A methionine on a short helix lay in the middle of this site on an alphaproteobacterial MmcQ/YjbR family DNA-binding protein, with leucine, tryptophan and acidic side chains nearby.

The target sequence: MPKLSVKQAEQRLIKFALTYPEAVLDHPWGHDAAKVKGKMFATFGGEANPKGEFSLTVKLPISAEMALTLPWVEQTDYGLGKAGWVTARLKSGDDFDLETMKGWIDQSYRAVAPKTLVKSLDPGTVR

The starting minibinder, of 72 residues: EEKEISEPDVRLAMRAMRLFSRDINRRIRNLIKDKKSSGEERLREADSIERALKQHGKASIRFLRFVRKYLQ

A model of the two together, with the target as the first chain:
């Protein structure tokens, strides 16, 4: 597969996040925040990041410890201390794939969104 | 929380394990081929790789606990 630029990857992931039920995009202070019912589930650095870098902050109640083994993933630290919040910070050359990042967005949505919306996803199957 | 483990969650963890393995392999190859760094710098990288492997082992054991619940 051809390697996407970090900016192209960011845009693809924003579009993916916005396919989720009642997902809306907000632009706090140069970030691109995907929200559901007023709560962020996927926050991208957007224009707040240096050129050539992208960041994605998600809640991973299941995957956080494994994700943190990757060199471009760190625990999110804004005084929240909430279990499962991590930030991926990516630059050109970092080894990542979109399917993993999409899976993280899916897990985050399911952790953040109201249970009724989560139950509406893929009726009869999981994800 | 544990009751919400799914097959896609298991596959997602395995994808992350694959990325980790590729990163470690790359770091080890680079360490062997490095002709410019000092011995101290190379030893620090080896220590960093060791710490990453220990962290990954811990995460992998906890992942297995999720797999066991999925198999119920």
């Amino acid at each position: 597969m051809p390697k996407l630029s970090v900016k192209q990857a960011e845009q693809r992931l924003i579009k993916f996040a916005l396919t989720y039920p009642e997902a809306v995009l907000d632009h706090p202070w140069g970030h691109d925040a995907a929200k559901v019912k007023g709560k962020m589930f996927a926050t991208f650095g957007g224009e707040a990041n240096p050129k050539g870098e992208f960041s994605l902050t998600v809640k991973l109640p299941i995957s956080a410890e494994m994700a943190l083994t990757l060199p471009w993933v760190e625990q999110t630290d804004y005084g929240l201390g909430k279990a499962g919040w991590v930030t991926a910070r990516l630059k050109s050359g970092d080894d990542f794939d979109l399917e993993t990042m999409k899976g993280w967005i899916d897990q985050s949505y399911r952790a953040v969104a109201p249970k009724t919306l989560v139950k509406s996803l893929d009726p009869g199957t999981v994800r | 929380e544990e009751k919400e483990i799914s097959e896609p969650d298991v596959r997602l963890a395995m994808r992350a394990m694959r990325l980790f393995s590729r990163d470690i392999n790359r770091r080890i190859r680079n360490l062997i081929k490095d002709k410019k760094s000092s011995g101290e710098e190379r030893l620090r990288e080896a220590d960093s790789i060791e710490r990453a492997l220990k962290q990954h082992g811990k995460a992998s054991i906890r992942f297995l606990r999720f797999v066991r619940k999925y198999l119920q």

The binder faced the site with two helices and an N-terminal loop. All structures and binding effects described here came from computation, not experiment. Each design was compared with the parent sequence, the best found up to that point.

The swap Phe66Arg replaced a ring on the binder's second helix that rested against target Ile62. The prediction was that binding went up. Arginine kept the same contact, perhaps through its aliphatic stem while its charged tip suited the solvent. Arg66 entered the parent sequence.

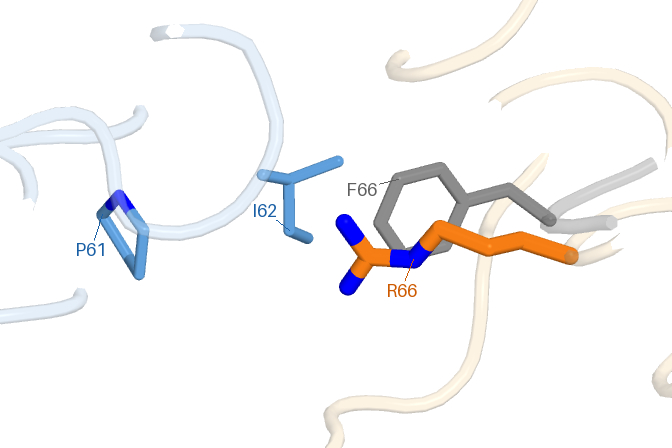
Phe66Arg beside target Pro61 and Ile62, with the old side chain gray, the new one orange and target residues blue. Each close-up shows one of several predicted models, with close polar atoms joined by dashes; some don't hold up in repeat predictions, and the text doesn't count them.

Ile5Thr changed a binder loop residue that only grazed target Ile62. Applied to the parent sequence, it disfavored predicted binding and was dropped. Threonine made no lasting contact, probably being too short and polar for this greasy spot.

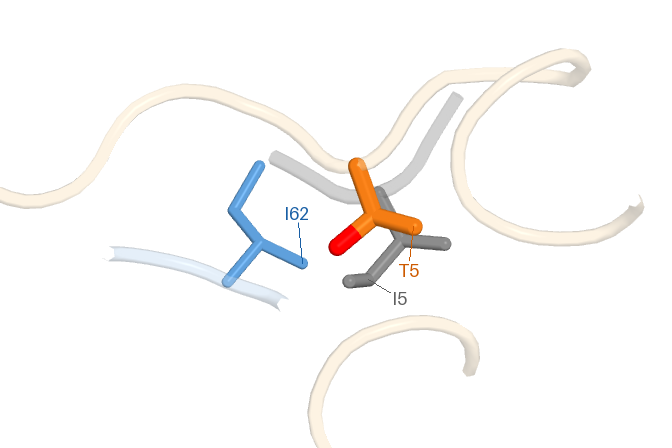
Ile5Thr beside target Ile62.

Leu19Met, Phe20Ile and Asp23Glu came together on the first helix. Binder Leu19 had nestled among target Leu70, Trp72, Asp95, Phe96, Asp97 and Thr100, while Phe20 met target Thr69 and Asp23 met target Pro71. Modelled binding worsened sharply, and the parent stood. No reliable bound arrangement emerged, so the loss could not be traced to one swap.

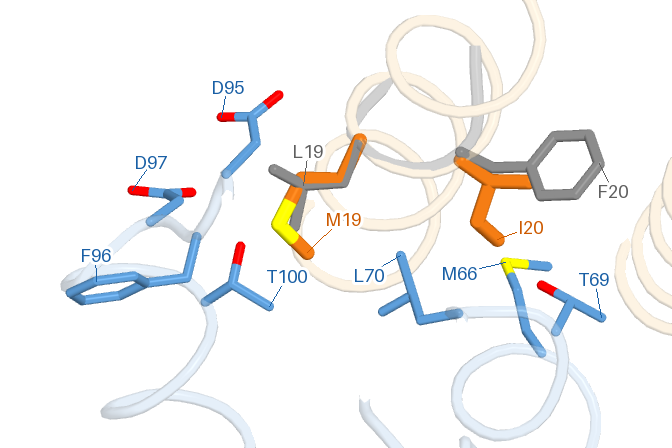
Leu19Met and Phe20Ile near target Thr69, Leu70, Phe96 and Thr100.

Ala13Asp put a carboxylate on the first helix, where alanine had brushed target Met66. By calculation, binding went up greatly. Aspartate hydrogen-bonded to target Ser63 and lay against both it and Met66, apparently giving the hydroxyl a partner that alanine could not supply. Binder Asp9 also gained a hydrogen bond to target Gln107, and binder Phe63 reached target Met66. The swap was kept.

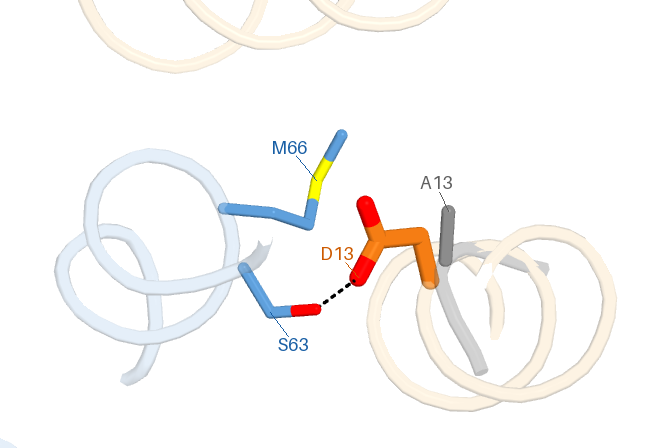
Ala13Asp with target Ser63 and Met66.

Arg62Ser shortened a second-helix residue that formed a salt bridge with target Glu65. In this parent, it strongly disfavored predicted binding and was not retained. The binder could no longer be placed with confidence; the lost charge pair may have mattered in this particular sequence.

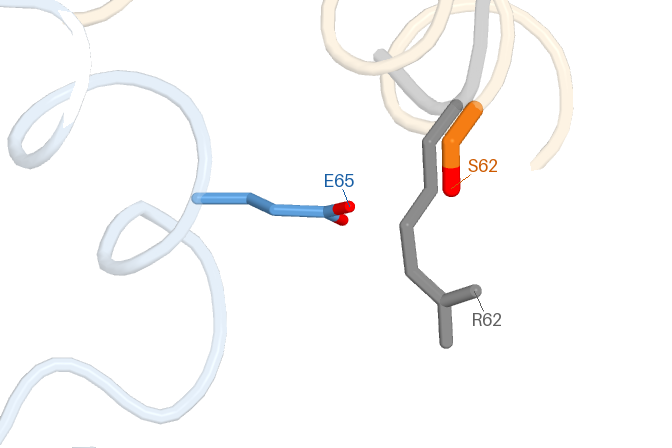
Arg62Ser, laid onto the earlier design's pose, near target Glu65.

Asp13Leu replaced the binder's hydrogen-bond partner for target Ser63 with a hydrocarbon of similar shape. Computed binding worsened greatly, so aspartate stayed. Leucine still touched target Ser63 and Met66, but the hydrogen bond vanished, as did that from binder Asp9 to target Gln107. Filling the space was evidently not enough.

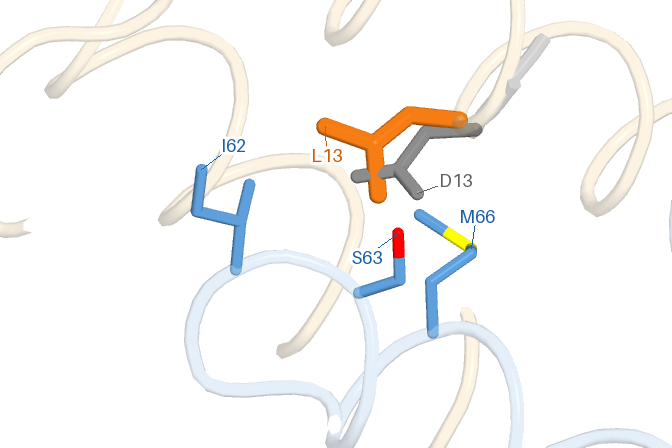
Asp13Leu with target Ile62, Ser63 and Met66.

One design combined Ile5Thr, Asp9Thr and Ser60Ile. Binder Ile5 and Asp9 both leaned on target Ile62, Asp9 also bonded to target Gln107, and Ser60 on the second helix skimmed target Met66. Predicted binding went down, and the design was set aside. Thr5 lost its contact, Thr9 kept Ile62 but not Gln107, and Ile60 stayed marginal. Either loss could have contributed.

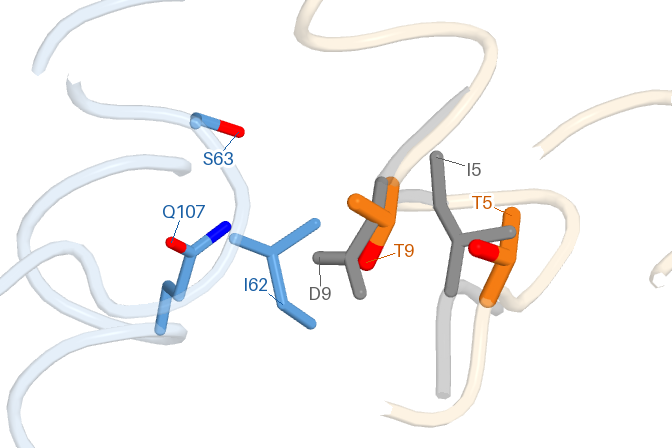
Asp9Thr and Ile5Thr near target Ile62, Ser63 and Gln107.

Leu12Gln altered a first-helix residue lying across target Thr100, Gly103 and Trp104. Made in the parent sequence, it disfavored modelled binding and was discarded. Glutamine retained Gly103 and Trp104 but lost Thr100. An amide was probably a poorer cover for the flat surface offered by a glycine and its neighboring indole.

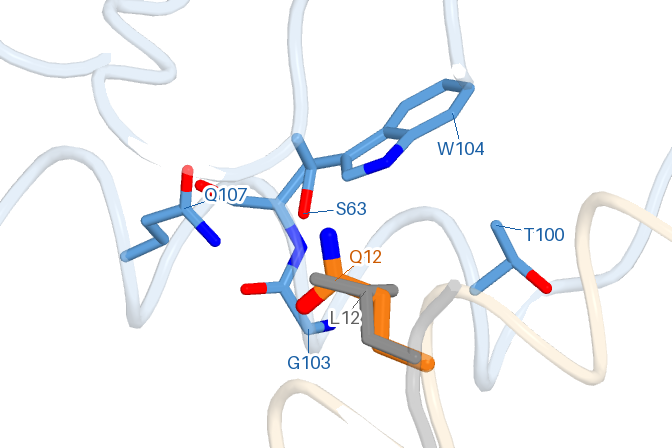
Leu12Gln against target Thr100, Gly103 and Trp104.

Leu19Tyr introduced a phenol where the binder's leucine touched target Leu70, Trp72, Asp95, Phe96 and Thr100. Expected binding worsened, and leucine remained. Tyrosine reached target Pro71 and hydrogen-bonded to Trp72, but left Asp95, Phe96 and Thr100, while binder Arg22 lost its salt bridge to Asp95. The ring seemed too large for leucine's seat.

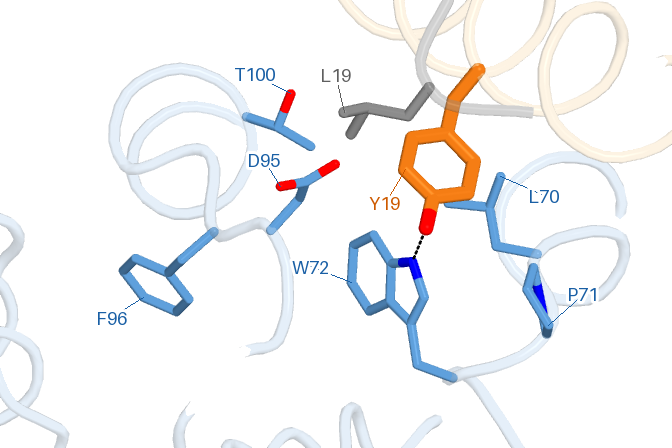
Leu19Tyr among target Leu70, Pro71, Trp72 and Asp95.

Ile5Trp enlarged the binder loop residue resting on target Ile62. The forecast had binding far down, and the parent was unchanged. Tryptophan found no stable partner, and binder Phe63 came off target Met66. With threonine also disfavored here, fit appeared to matter along with hydrophobicity.

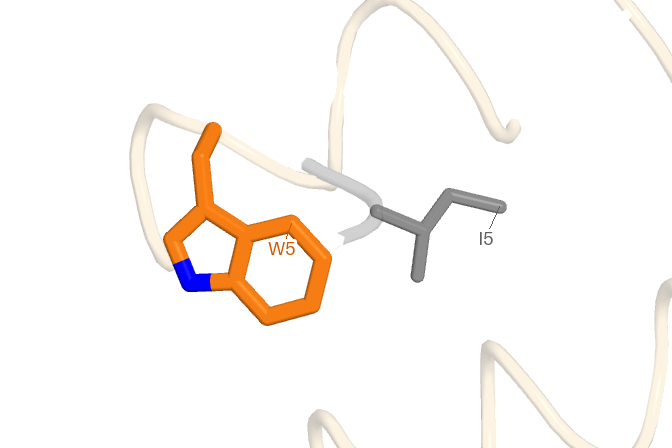
Ile5Trp, with the old binder laid onto the new pose.

Asp9Arg reversed the charge of the first-helix residue that touched target Ile62 and hydrogen-bonded to target Gln107. This swap heavily disfavored computed binding and was not kept. Arginine still met Ile62 but lost Gln107, and binder Lys3 and Ile5 parted from target Pro61 and Ile62. The longer side chain may have unsettled the adjoining loop.

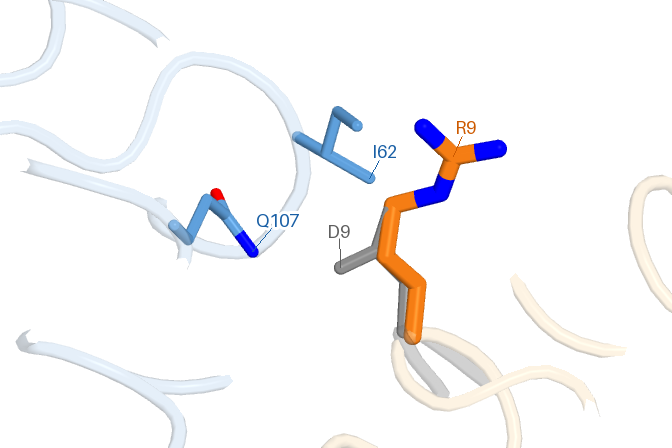
Asp9Arg with target Ile62 and Gln107.

Glu4Asp, Arg15Asp and Asp23Gln were made together. Glu4 in the binder's loop had grazed target Ile62, while Arg15 and Asp23 on the first helix touched target Glu99 and Pro71, respectively. Predicted binding worsened markedly, and none was adopted. Asp4 had no steady partner, Gln23 kept Pro71, and Asp15 sat close to target Asp97. Repulsion between those carboxylates was a plausible cause, though it was not tested alone.

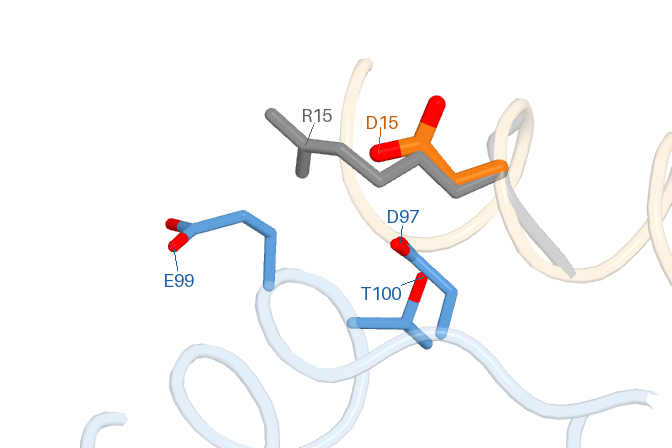
Arg15Asp near target Asp97, Glu99 and Thr100.

Leu12Phe, Ala59Val and Phe63Met spanned both binder helices. Leu12 had covered target Thr100, Gly103 and Trp104; Ala59 had met target Glu65 and Met66; and Phe63 had also touched Met66. In the model, binding went steeply down, and the parent stood. Phe12 held only Gly103, Val59 added target Thr69, and Met63 scarcely reached Met66. Binder Gln55 lost its hydrogen bond to the backbone of target Leu68. Added bulk may have shifted the helices, but no swap could be singled out.

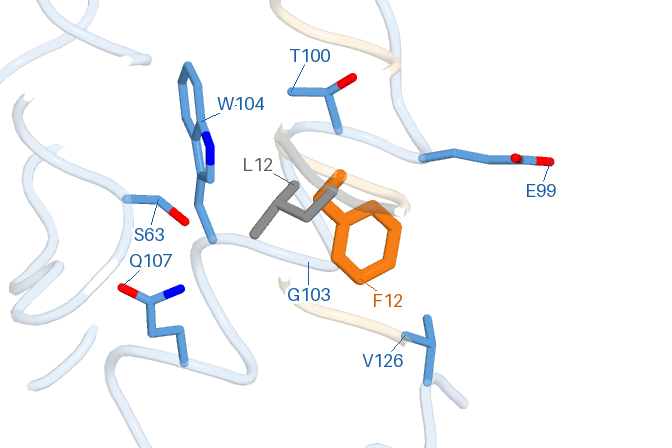
Leu12Phe near target Thr100, Gly103 and Trp104.

Leu19Ile moved the branch point of the binder side chain seated among target Leu70, Trp72, Asp95, Phe96 and Thr100. Applied to the parent sequence, it was about neutral for predicted binding, and leucine was retained. Isoleucine kept Leu70, Trp72 and Thr100, suggesting that compact aliphatic packing there did most of this position's work.

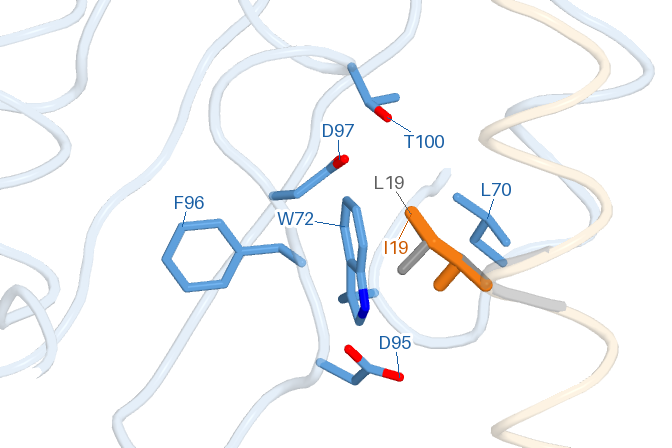
Leu19Ile among target Leu70, Trp72, Phe96 and Thr100.

Another design joined Ala16Met, Arg62Ser and Lys69Arg. Ala16 on the binder's first helix had lightly touched target Met66 and Leu70; on the second, Arg62 paired with target Glu65 and Lys69 had no steady contact. Computed binding improved, and all three swaps entered the parent sequence. Met16 reached among target Met66, Ala67, Leu70, Thr100 and Trp104, Ser62 hydrogen-bonded to Glu65, and Arg69 stayed free. Binder Arg15 gained a salt bridge to target Asp97 and a hydrogen bond to Thr100. Since Arg62Ser alone had fared badly, filling a hydrophobic hollow may have compensated, although Ala16Met was never isolated.

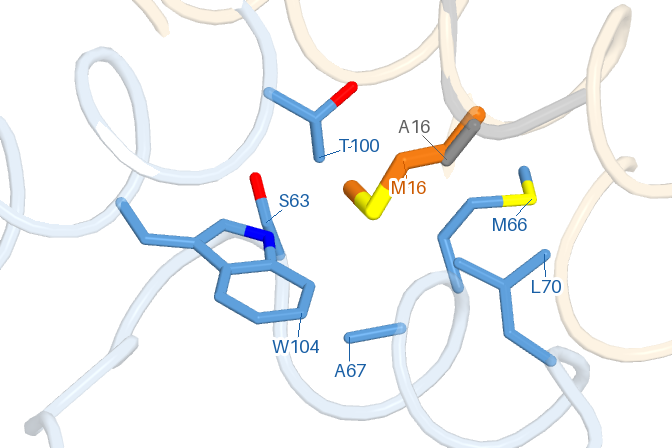
Ala16Met among target Met66, Ala67, Leu70, Thr100 and Trp104.

Glu1Met, Met16Ile and Ser62Arg changed the binder's free N-terminus, the methionine in that hollow and the serine bonded to target Glu65. The prediction put binding down, and the parent was kept. Met1 made no lasting contact, Arg62 restored the salt bridge, and Ile16 kept methionine's partners except target Thr100. Isoleucine's shorter reach was a possible reason, though the swaps were not separated.

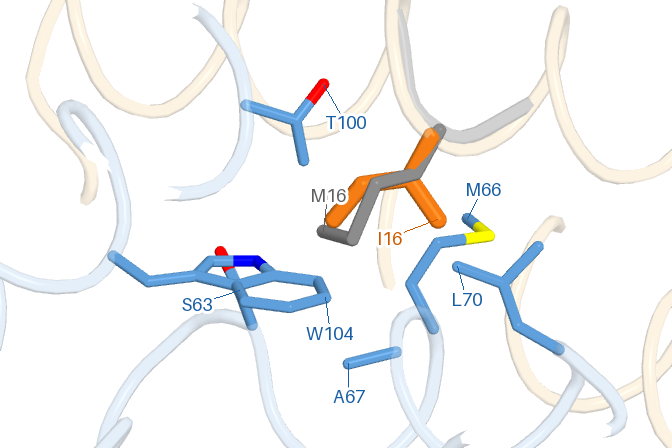
Met16Ile among target Met66, Ala67, Leu70, Thr100 and Trp104.

The best design overall carried Ala13Asp, Ala16Met, Arg62Ser, Phe66Arg and Lys69Arg. Its predicted binding was far better than that of the starting design, and its interface was modelled with confidence.

Its sequence: EEKEISEPDVRLDMRMMRLFSRDINRRIRNLIKDKKSSGEERLREADSIERALKQHGKASISFLRRVRRYLQ

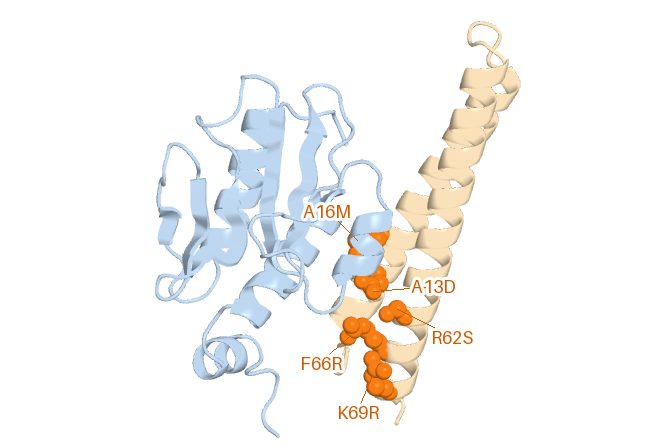
The whole final complex, with the target pale blue, the binder pale orange and side chains that differ from the start as orange spheres.

The predictions favored a binder with an aliphatic stripe along its first helix: leucine at 12 over target Gly103 and Trp104, leucine or isoleucine at 19 against target Leu70 and Trp72, and probably a long, flexible methionine at 16 between them. Around that stripe they favored aspartates at binder positions 9 and 13 for target Gln107 and Ser63, with arginines at 15 and 22 facing target Asp97 and Asp95. Binder Ile5 and Arg66 suited target Ile62. Binder position 62 supplied a polar partner for target Glu65, with serine tolerated only alongside Met16 and Arg69. The changes to avoid, by these predictions, were large rings at 5 and 19, polar side chains at 5 and 12, and loss of either hydrogen-bonding aspartate. On the weaker evidence of combined swaps, so were an acid at 15 and added bulk at 12 or 59.